The site on this target, an Imm33-like domain-containing protein from Gammaproteobacteria, posed a problem of mixed chemistry. Aromatic and aliphatic side chains lay among histidines, acids and bases, so a binder had to cover greasy surface while accommodating the polar groups beside it.

Target sequence: MTKEQILLCEKYSTEYYGIDFDQKVGIALQTLESEPLHALRHVDEKGTSGWFIWGGEFKDDSEFFQSLCGVHLHKYCPHILKYLALKPGYRIMIDRKGFEDIWFDNELIS

The starting binder was a nanobody: EVQLVESGGGLVQAGGSLRLSCAASGSIFSNKRMGWYRQAPGKQRVVVASINYIGITRYSNSVKGRFTISRDNAKNTVYLQMNSLKPEDTAVYYCWLFLSAFLLYWGQGTQVTVSS

A model of the two together, with the target as the first chain:
């Protein structure tokens, strides 16, 4: 639990819903230099956090996302870490120019 | 099929204004989050603004206070009012929407050129 994660959950008036260090995210590692950076959280399941993270354009390809343990995220995508305590249903769209859009999408948890 | 058509670009002197429009075809865009990207020559595209279905807006820091995004759900149209334009605002401007959780769709773009 980090101070940035707590402040973000308070800003959006939602509960803190972290990930365990051994839970996995889906991440398109080859895309992370492309903008905007996207993330969304489906309902978590055993072993998975529900998070999917990518940059730029999504490609509907079975190998688009790789599985990564959350403990390794800081090496690949440190910018996303502060958002990862948002509960299932949240979506993020950010870039390096100060754009930040965070919203709840009920279709992710239906 | 969904189509997004941007218009309203052009050549303008620094300090000037332009209003971009994005007409969306299809029956259900009133409940979609929409926005604008821009892409300058040789650079990655960057988000300019977004607007949700009830009119809540977000802006990049570079355009806050100068640009205003708005929508008219009855016309399936999103607008970008650009004031106090600077040469660094020169780019192709694309409007976008999410078709699904992962799929972001955008149009062909409209060129904005701001001369000094």
């Amino acid at each position: 639990m980090t101070k940035e994660q707590i402040l973000l959950c308070e800003k959006y008036s939602t509960e803190y819903y972290g990930i365990d260090f051994d839970q996995k995210v889906g991440i398109a590692l080859q895309t992370l230099e492309s903008e905007p950076l996207h993330a969304l959280r489906h309902v978590d399941e055993k072993g998975t956090s529900g998070w999917f993270i990518w940059g730029g354009e999504f490609k509907d390809d079975s190998e688009f996302f790789q599985s990564l343990c959350g403990v390794h995220l800081h090496k690949y995508c440190p910018h996303i870490l502060k958002y990862l305590a948002l509960k299932p249903g949240y979506r993020i769209m950010i870039d390096r120019k100060g754009f930040e859009d965070i919203w709840f999408d009920n279709e992710l948890i239906s | 099929e969904v189509q997004l058509v941007e218009s309203g670009g052009g050549l303008v002197q620094a300090g000037g204004s332009l209003r971009l429009s994005c007409a969306a075809s299809g029956s259900i865009f009133s409940n979609k989050r929409m926005g604008w990207y821009r892409q300058a020559p040789g650079k990655q595209r960057v988000v300019v603004a977004s607007i949700n279905y009830i009119g809540i807006t977000r802006y990049s820091n570079s355009v806050k206070g100068r640009f205003t995004i708005s929508r008219d759900n009855a016309k399936n149209t999103v607008y970008l009012q650009m004031n106090s334009l600077k040469p660094e605002d020169t780019a192709v401007y694309y409007c976008w929407l999410f078709l699904s959780a992962f799929l972001l769709y955008w149009g062909q773009g409209t060129q904005v050129t701001v001369s000094s």

Residues are numbered sequentially along each chain, not by an antibody scheme. All structures and binding outcomes here were computed, not measured.

At the start, the nanobody's CDR3 placed F102 among the target's L40, F52, W54, F58 and F65, and F98 against the target's H38, R91 and W103. The binder's R33, S50 and R58 gathered around target D101, while its framework covered target P36, M93 and F99. A script chose the edits, applying each set to the best design so far, called the reference.

## Design 1

With R58F+L104I, the binder was expected to bind about as tightly as the starting design. In CDR2, phenylalanine lay against the target's F99 and D101 as arginine had, suggesting that a positive charge was not essential there. Binder position 104 stayed at the fringe of the interface. Neither edit was kept.

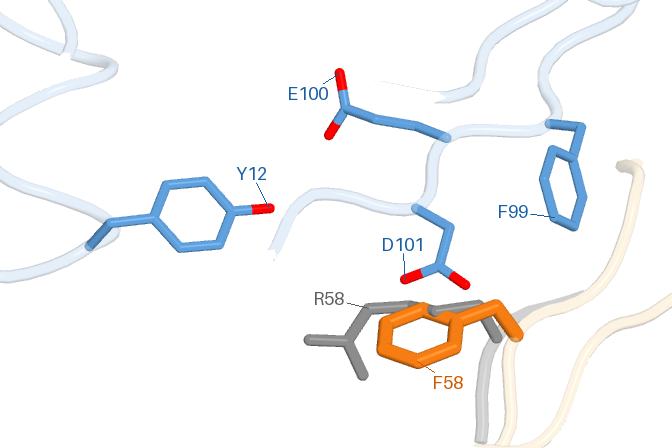
R58F beside target F99, E100 and D101, with the old side chain gray, the new one orange and target residues blue. These views use one predicted model apiece and draw its polar contacts as dashes; the text goes by what most predictions agree on, which may be fewer bonds.

## Design 2

Introducing F98L+F102N brought a large decline in predicted binding. The complex could not be modelled reliably, leaving no new contacts to interpret. Both edits removed CDR3 rings that had covered target side chains, a plausible cause, though their shares could not be separated.

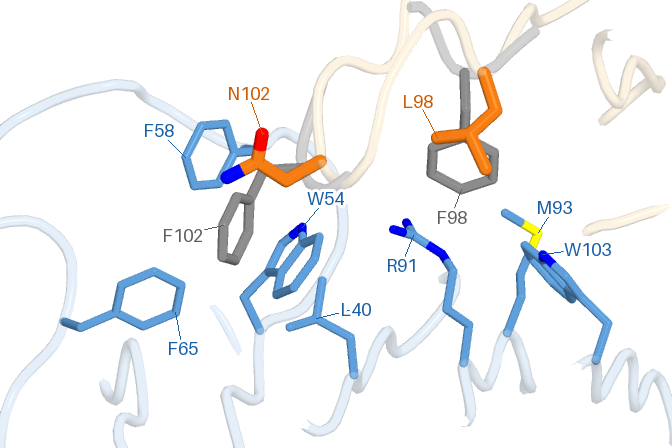
F102N and F98L with target L40, W54, F58, F65, R91 and W103.

## Design 3

It seemed that S50R+R58Y+F102I+L104I, placed in the reference, was strongly unfavorable to predicted binding. Again the binder's placement was uncertain. Like the previous design, this one gave up the ring at binder position 102, but it also replaced the small serine that had hydrogen-bonded to target D101.

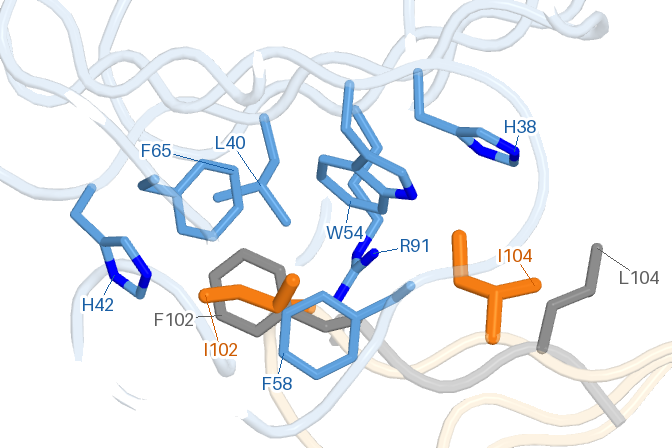
F102I and L104I with target H38, L40, W54, F58 and F65.

## Design 4

From what the model said, R58P+F102Y likely enhanced binding greatly. Tyrosine retained most of phenylalanine's hydrophobic neighbors and added a hydrogen bond to target H42, as would suit a greasy pocket with a polar rim. Proline maintained contact with target F99 and D101 and may have stiffened the binder's backbone. Either edit could have driven the gain, which came despite the loss of hydrogen bonds from binder Q44 to the target backbone. This design became the reference.

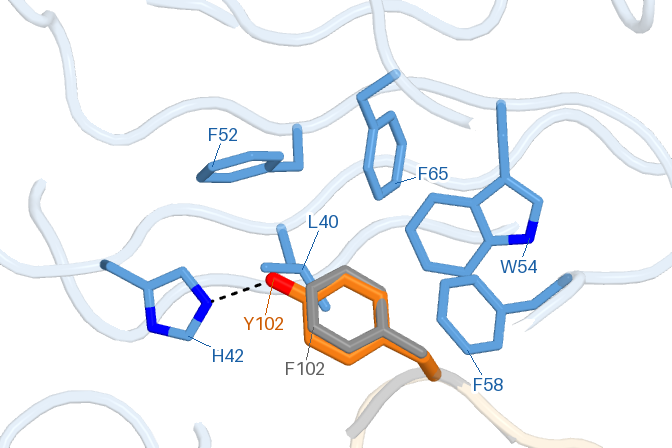
F102Y among target L40, H42, F52, W54, F58 and F65.

## Design 5

P58L+S100R probably left the binder holding the target far less tightly, by the model's estimate. Leucine met the same target residues as proline, and arginine only grazed target R91 and E107. Binder K32 gained a salt bridge to that glutamate, but binder S50 left target F99, and binder N61 lost its backbone hydrogen bond to target K97. A disturbed fit along this loop may have outweighed the new charge pair.

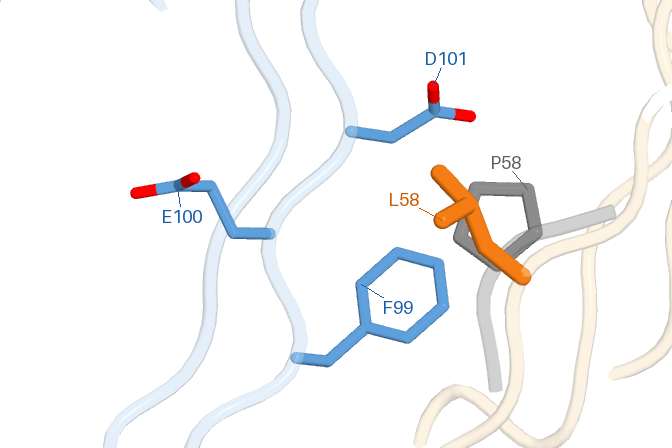
P58L beside target F99, E100 and D101.

## Design 6

Put simply, R33H+Y53D was predicted to make the binder stick more tightly. In CDR1, histidine replaced arginine's salt bridge to target D101 with a hydrogen bond and still rested against target W103. Binder position 53 had no consistent partner before or after, while binder S60 gained a hydrogen bond to the backbone of target K97. A compact donor apparently served well beside the aspartate, although neither edit was tested alone. Both entered the reference.

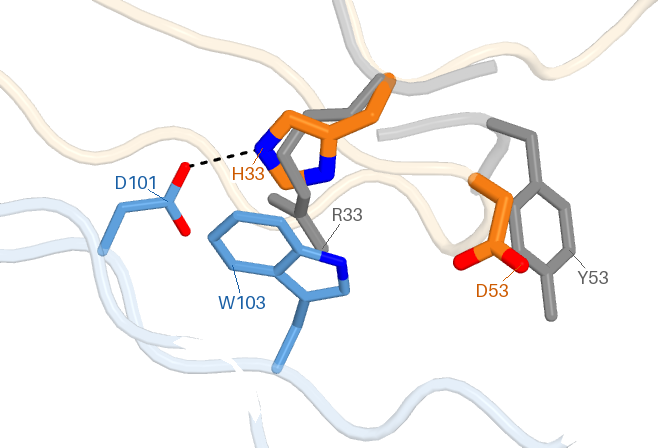
R33H and Y53D, shown with target D101 and W103.

## Design 7

With S50R+Y102W, the binder was expected to bind far less tightly. Arginine formed a salt bridge with target D101, but binder H33 lost its hydrogen bond to that residue, and binder S60 and N61 lost theirs to target K97. Tryptophan reached target F52 but made no hydrogen bond to target H42. Crowding around the aspartate and loss of the tyrosine hydroxyl were both plausible costs.

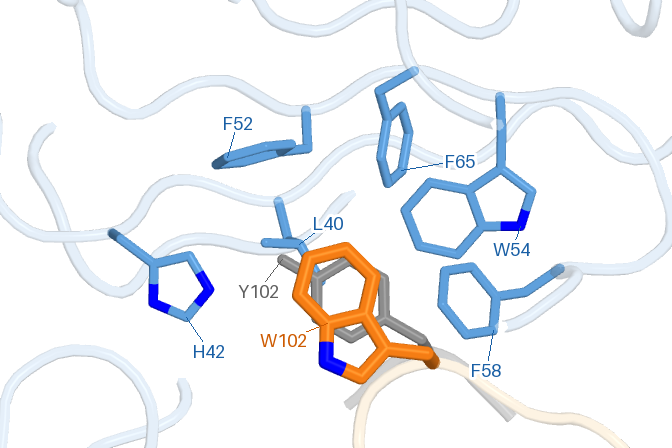
Y102W among target L40, H42, F52, W54, F58 and F65.

## Design 8

Introducing I56R+F98W produced no real shift in predicted binding. Arginine reached target Y12, where isoleucine had lacked a lasting partner. Tryptophan kept the target's H38 and W103 and extended to its W54 and R91. Losses at binder S60 and N61, against target K97 and G98, may have offset these additions. The reference stood.

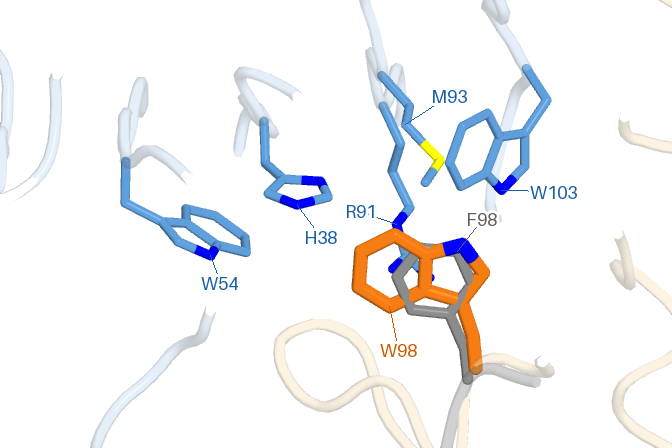
F98W beside target H38, W54, R91, M93 and W103.

## Design 9

P58W+S100F, placed in the reference, appeared strongly unfavorable to modelled binding. Tryptophan added contact with target E100, while phenylalanine, like serine, only brushed target R91. The binder's hydrogen bonds to the backbone of target K97 disappeared, as did the contact between binder Y37 and target M93. The added bulk may have unsettled the framework.

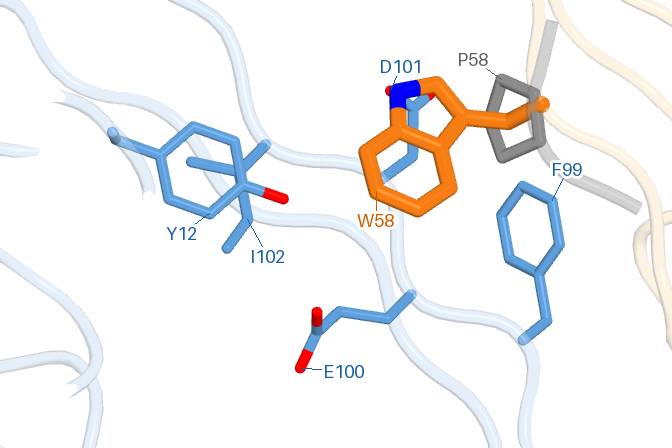
P58W beside target Y12, F99, E100, D101 and I102.

## Design 10

According to the model, S50K+Y59F likely diminished binding greatly. Lysine formed a salt bridge with target D101 but gave up serine's contact with target F99, and binder position 59 lost its already faint contacts. The whole binder shifted, with its Y37 leaving target P36 and its H33 trading target D101 for D105. As with arginine, a long cation at position 50 seemed hard to accommodate.

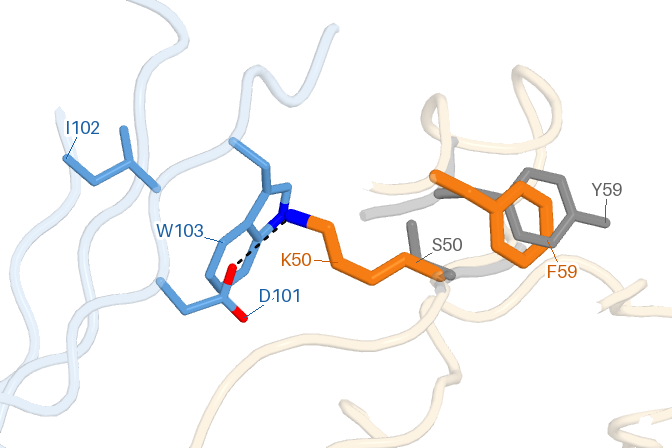
S50K and Y59F near target D101, I102 and W103, with the old binder laid onto the new pose.

## Design 11

A101K+Y102A probably left the binder much more weakly attached in the prediction. Lysine preserved the backbone hydrogen bond to target R91 and reached target H42 and L108. Alanine still touched target W54 and F58, but lost the target's L40, F65 and H42. The largely emptied pocket was the likelier cause.

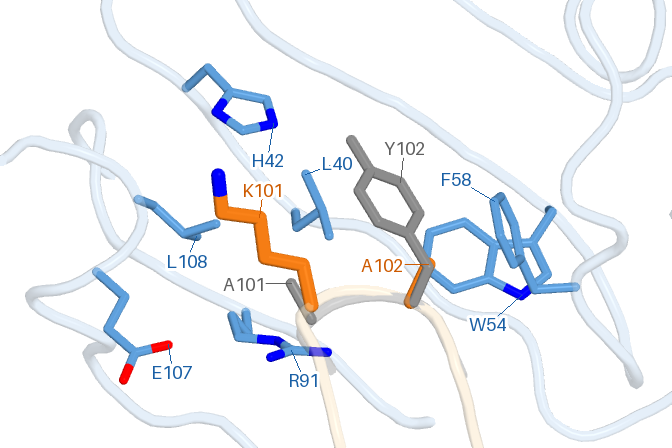
Y102A and A101K with target L40, H42, W54, F58, R91 and L108.

## Design 12

In short, S50D+Y102W made the modelled binder stick far less tightly. Aspartate put a negative charge next to target D101, where serine had offered a hydrogen bond, and tryptophan again lacked the bond to target H42. A new salt bridge from binder R45 to target E57 did not make up the difference. Charge repulsion was a reasonable suspect, but was not isolated.

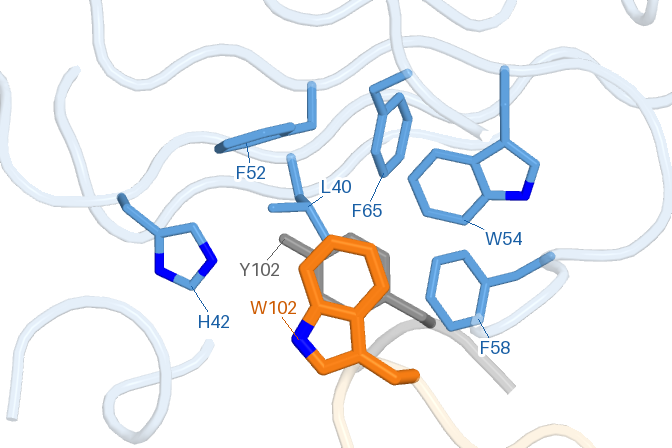
Y102W with target L40, H42, F52, W54, F58 and F65.

## Design 13

With Y59R+F98R+S100V+Y102G, the binder was expected to bind much less tightly. Glycine left the aromatic pocket almost vacant, and arginine at binder position 98 lost target H38 and brought like charge close to target R91. Binder positions 59 and 100 remained marginal. Both ring replacements looked costly, though neither could be blamed alone.

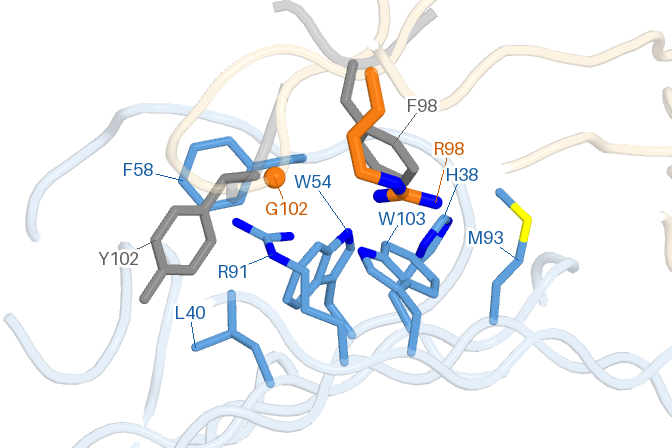
Y102G and F98R with target H38, L40, W54, F58, R91 and W103.

## Design 14

Introducing W96F+F98Y gave a decline in predicted binding, milder than the preceding one. Phenylalanine still met target M93, while tyrosine exchanged target H38 for R91 and M93. The binder's Y37, V46 and S50 lost contact with the target's M93, K97 and F99, respectively. Even conservative ring swaps seemed able to disturb the neighboring fit.

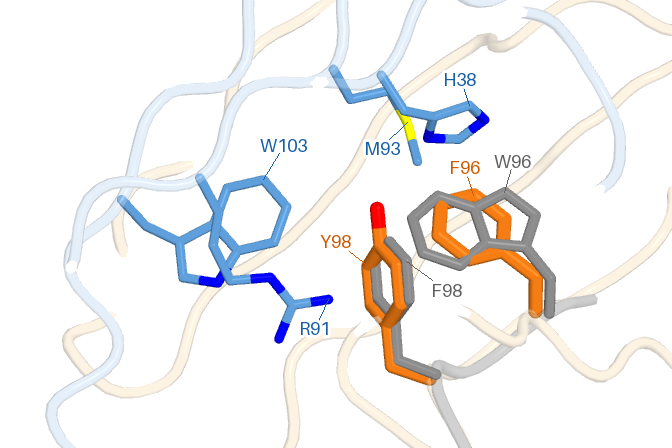
F98Y and W96F beside target H38, R91, M93 and W103.

## Design 15

It seemed that S50D+Y102F, placed in the reference, was highly unfavorable to computed binding. Phenylalanine returned to its original pocket contacts, without target H42, and aspartate again faced target D101. Since the starting design had accommodated this ring, suspicion fell on the paired acids, although the missing hydroxyl could also have mattered.

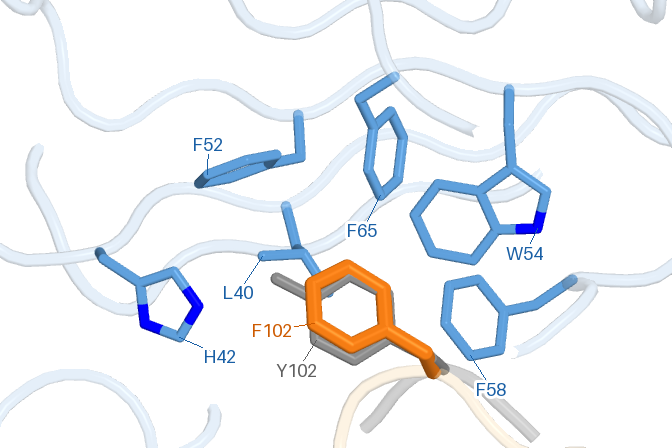
Y102F among target L40, H42, F52, W54, F58 and F65.

## Design 16

From what the model said, I56R+F98W+S100T+L103E likely enhanced binding. Arginine again reached target Y12, and tryptophan lay against target H38, R91 and W103. Because I56R+F98W had been neutral in design 8, S100T+L103E apparently made the difference in this setting. Threonine and glutamate only skimmed target R91 and F58, respectively, so their contacts did not explain it, though this time binder S60 kept its bond to target K97. All four edits entered the reference.

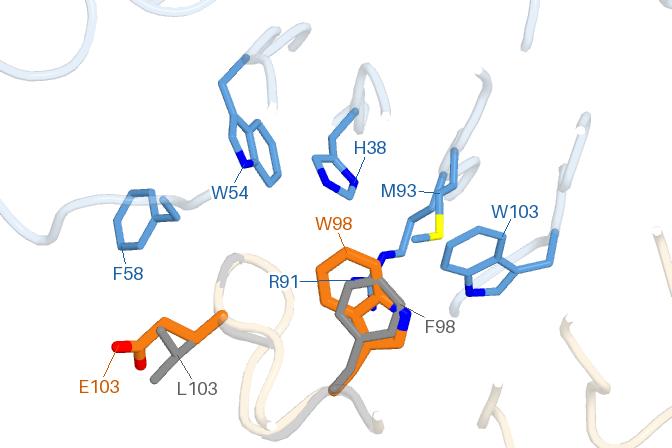
F98W and L103E with target H38, W54, F58, R91 and W103.

## Design 17

P58G+W96L probably left the binder gripping the target far less tightly, the prediction suggested. Glycine retained only a trace of proline's contact with the target's F99 to D101 stretch, and leucine did not hold tryptophan's place against target M93. Binder Y37, S50 and S60 also lost contacts. Lost surface and a more flexible backbone could both have contributed.

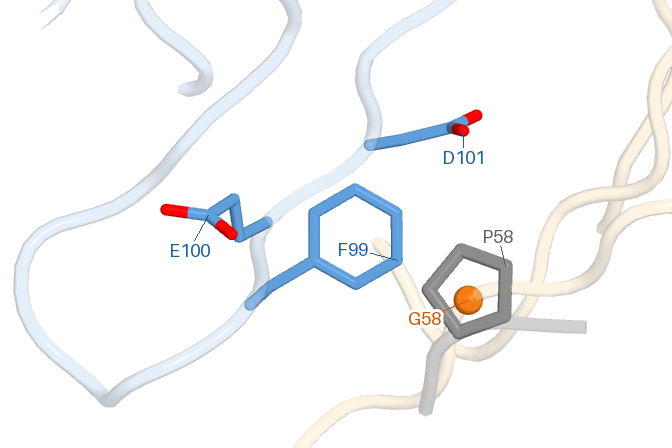
P58G beside target F99, E100 and D101.

## What the target wanted

Design 16 was the best overall, with a confidently modelled interface and far better predicted binding than the start. It carried R33H+Y53D+I56R+R58P+F98W+S100T+F102Y+L103E.

Final sequence: EVQLVESGGGLVQAGGSLRLSCAASGSIFSNKHMGWYRQAPGKQRVVVASINDIGRTPYSNSVKGRFTISRDNAKNTVYLQMNSLKPEDTAVYYCWLWLTAYELYWGQGTQVTVSS

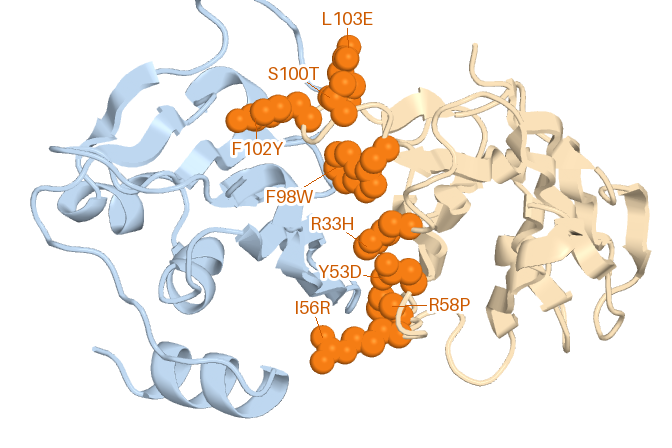
The whole final complex, with the target pale blue, the binder pale orange and side chains that differ from the start as orange spheres.

Since edits always came in groups, the preferences at single positions remained inferences. In CDR3, the predictions favored tyrosine at 102, with its ring among target L40, W54, F58 and F65 and its hydroxyl available to target H42. They favored tryptophan or phenylalanine at 98, against target H38 and W103, and tryptophan at 96, over target M93. The backbone of binder A101 supplied a hydrogen bond to target R91.

Around target F99 and D101, the predictions favored compact, largely uncharged binder residues: histidine at 33, serine at 50 and proline at 58. The framework completed the interface, with its Y37 and V47 covering target P36, its W106 meeting target E57, and its S60 and N61 bonding to the backbone of target K97.

The predictions argued against charge of either sign at binder position 50, even when a salt bridge formed, and against removing the rings at 96, 98 or 102. Designs that replaced the binder's proline at 58, or put a bulky side chain at 100, also fared poorly, and added contacts were a weak guide whenever the framework lost its own.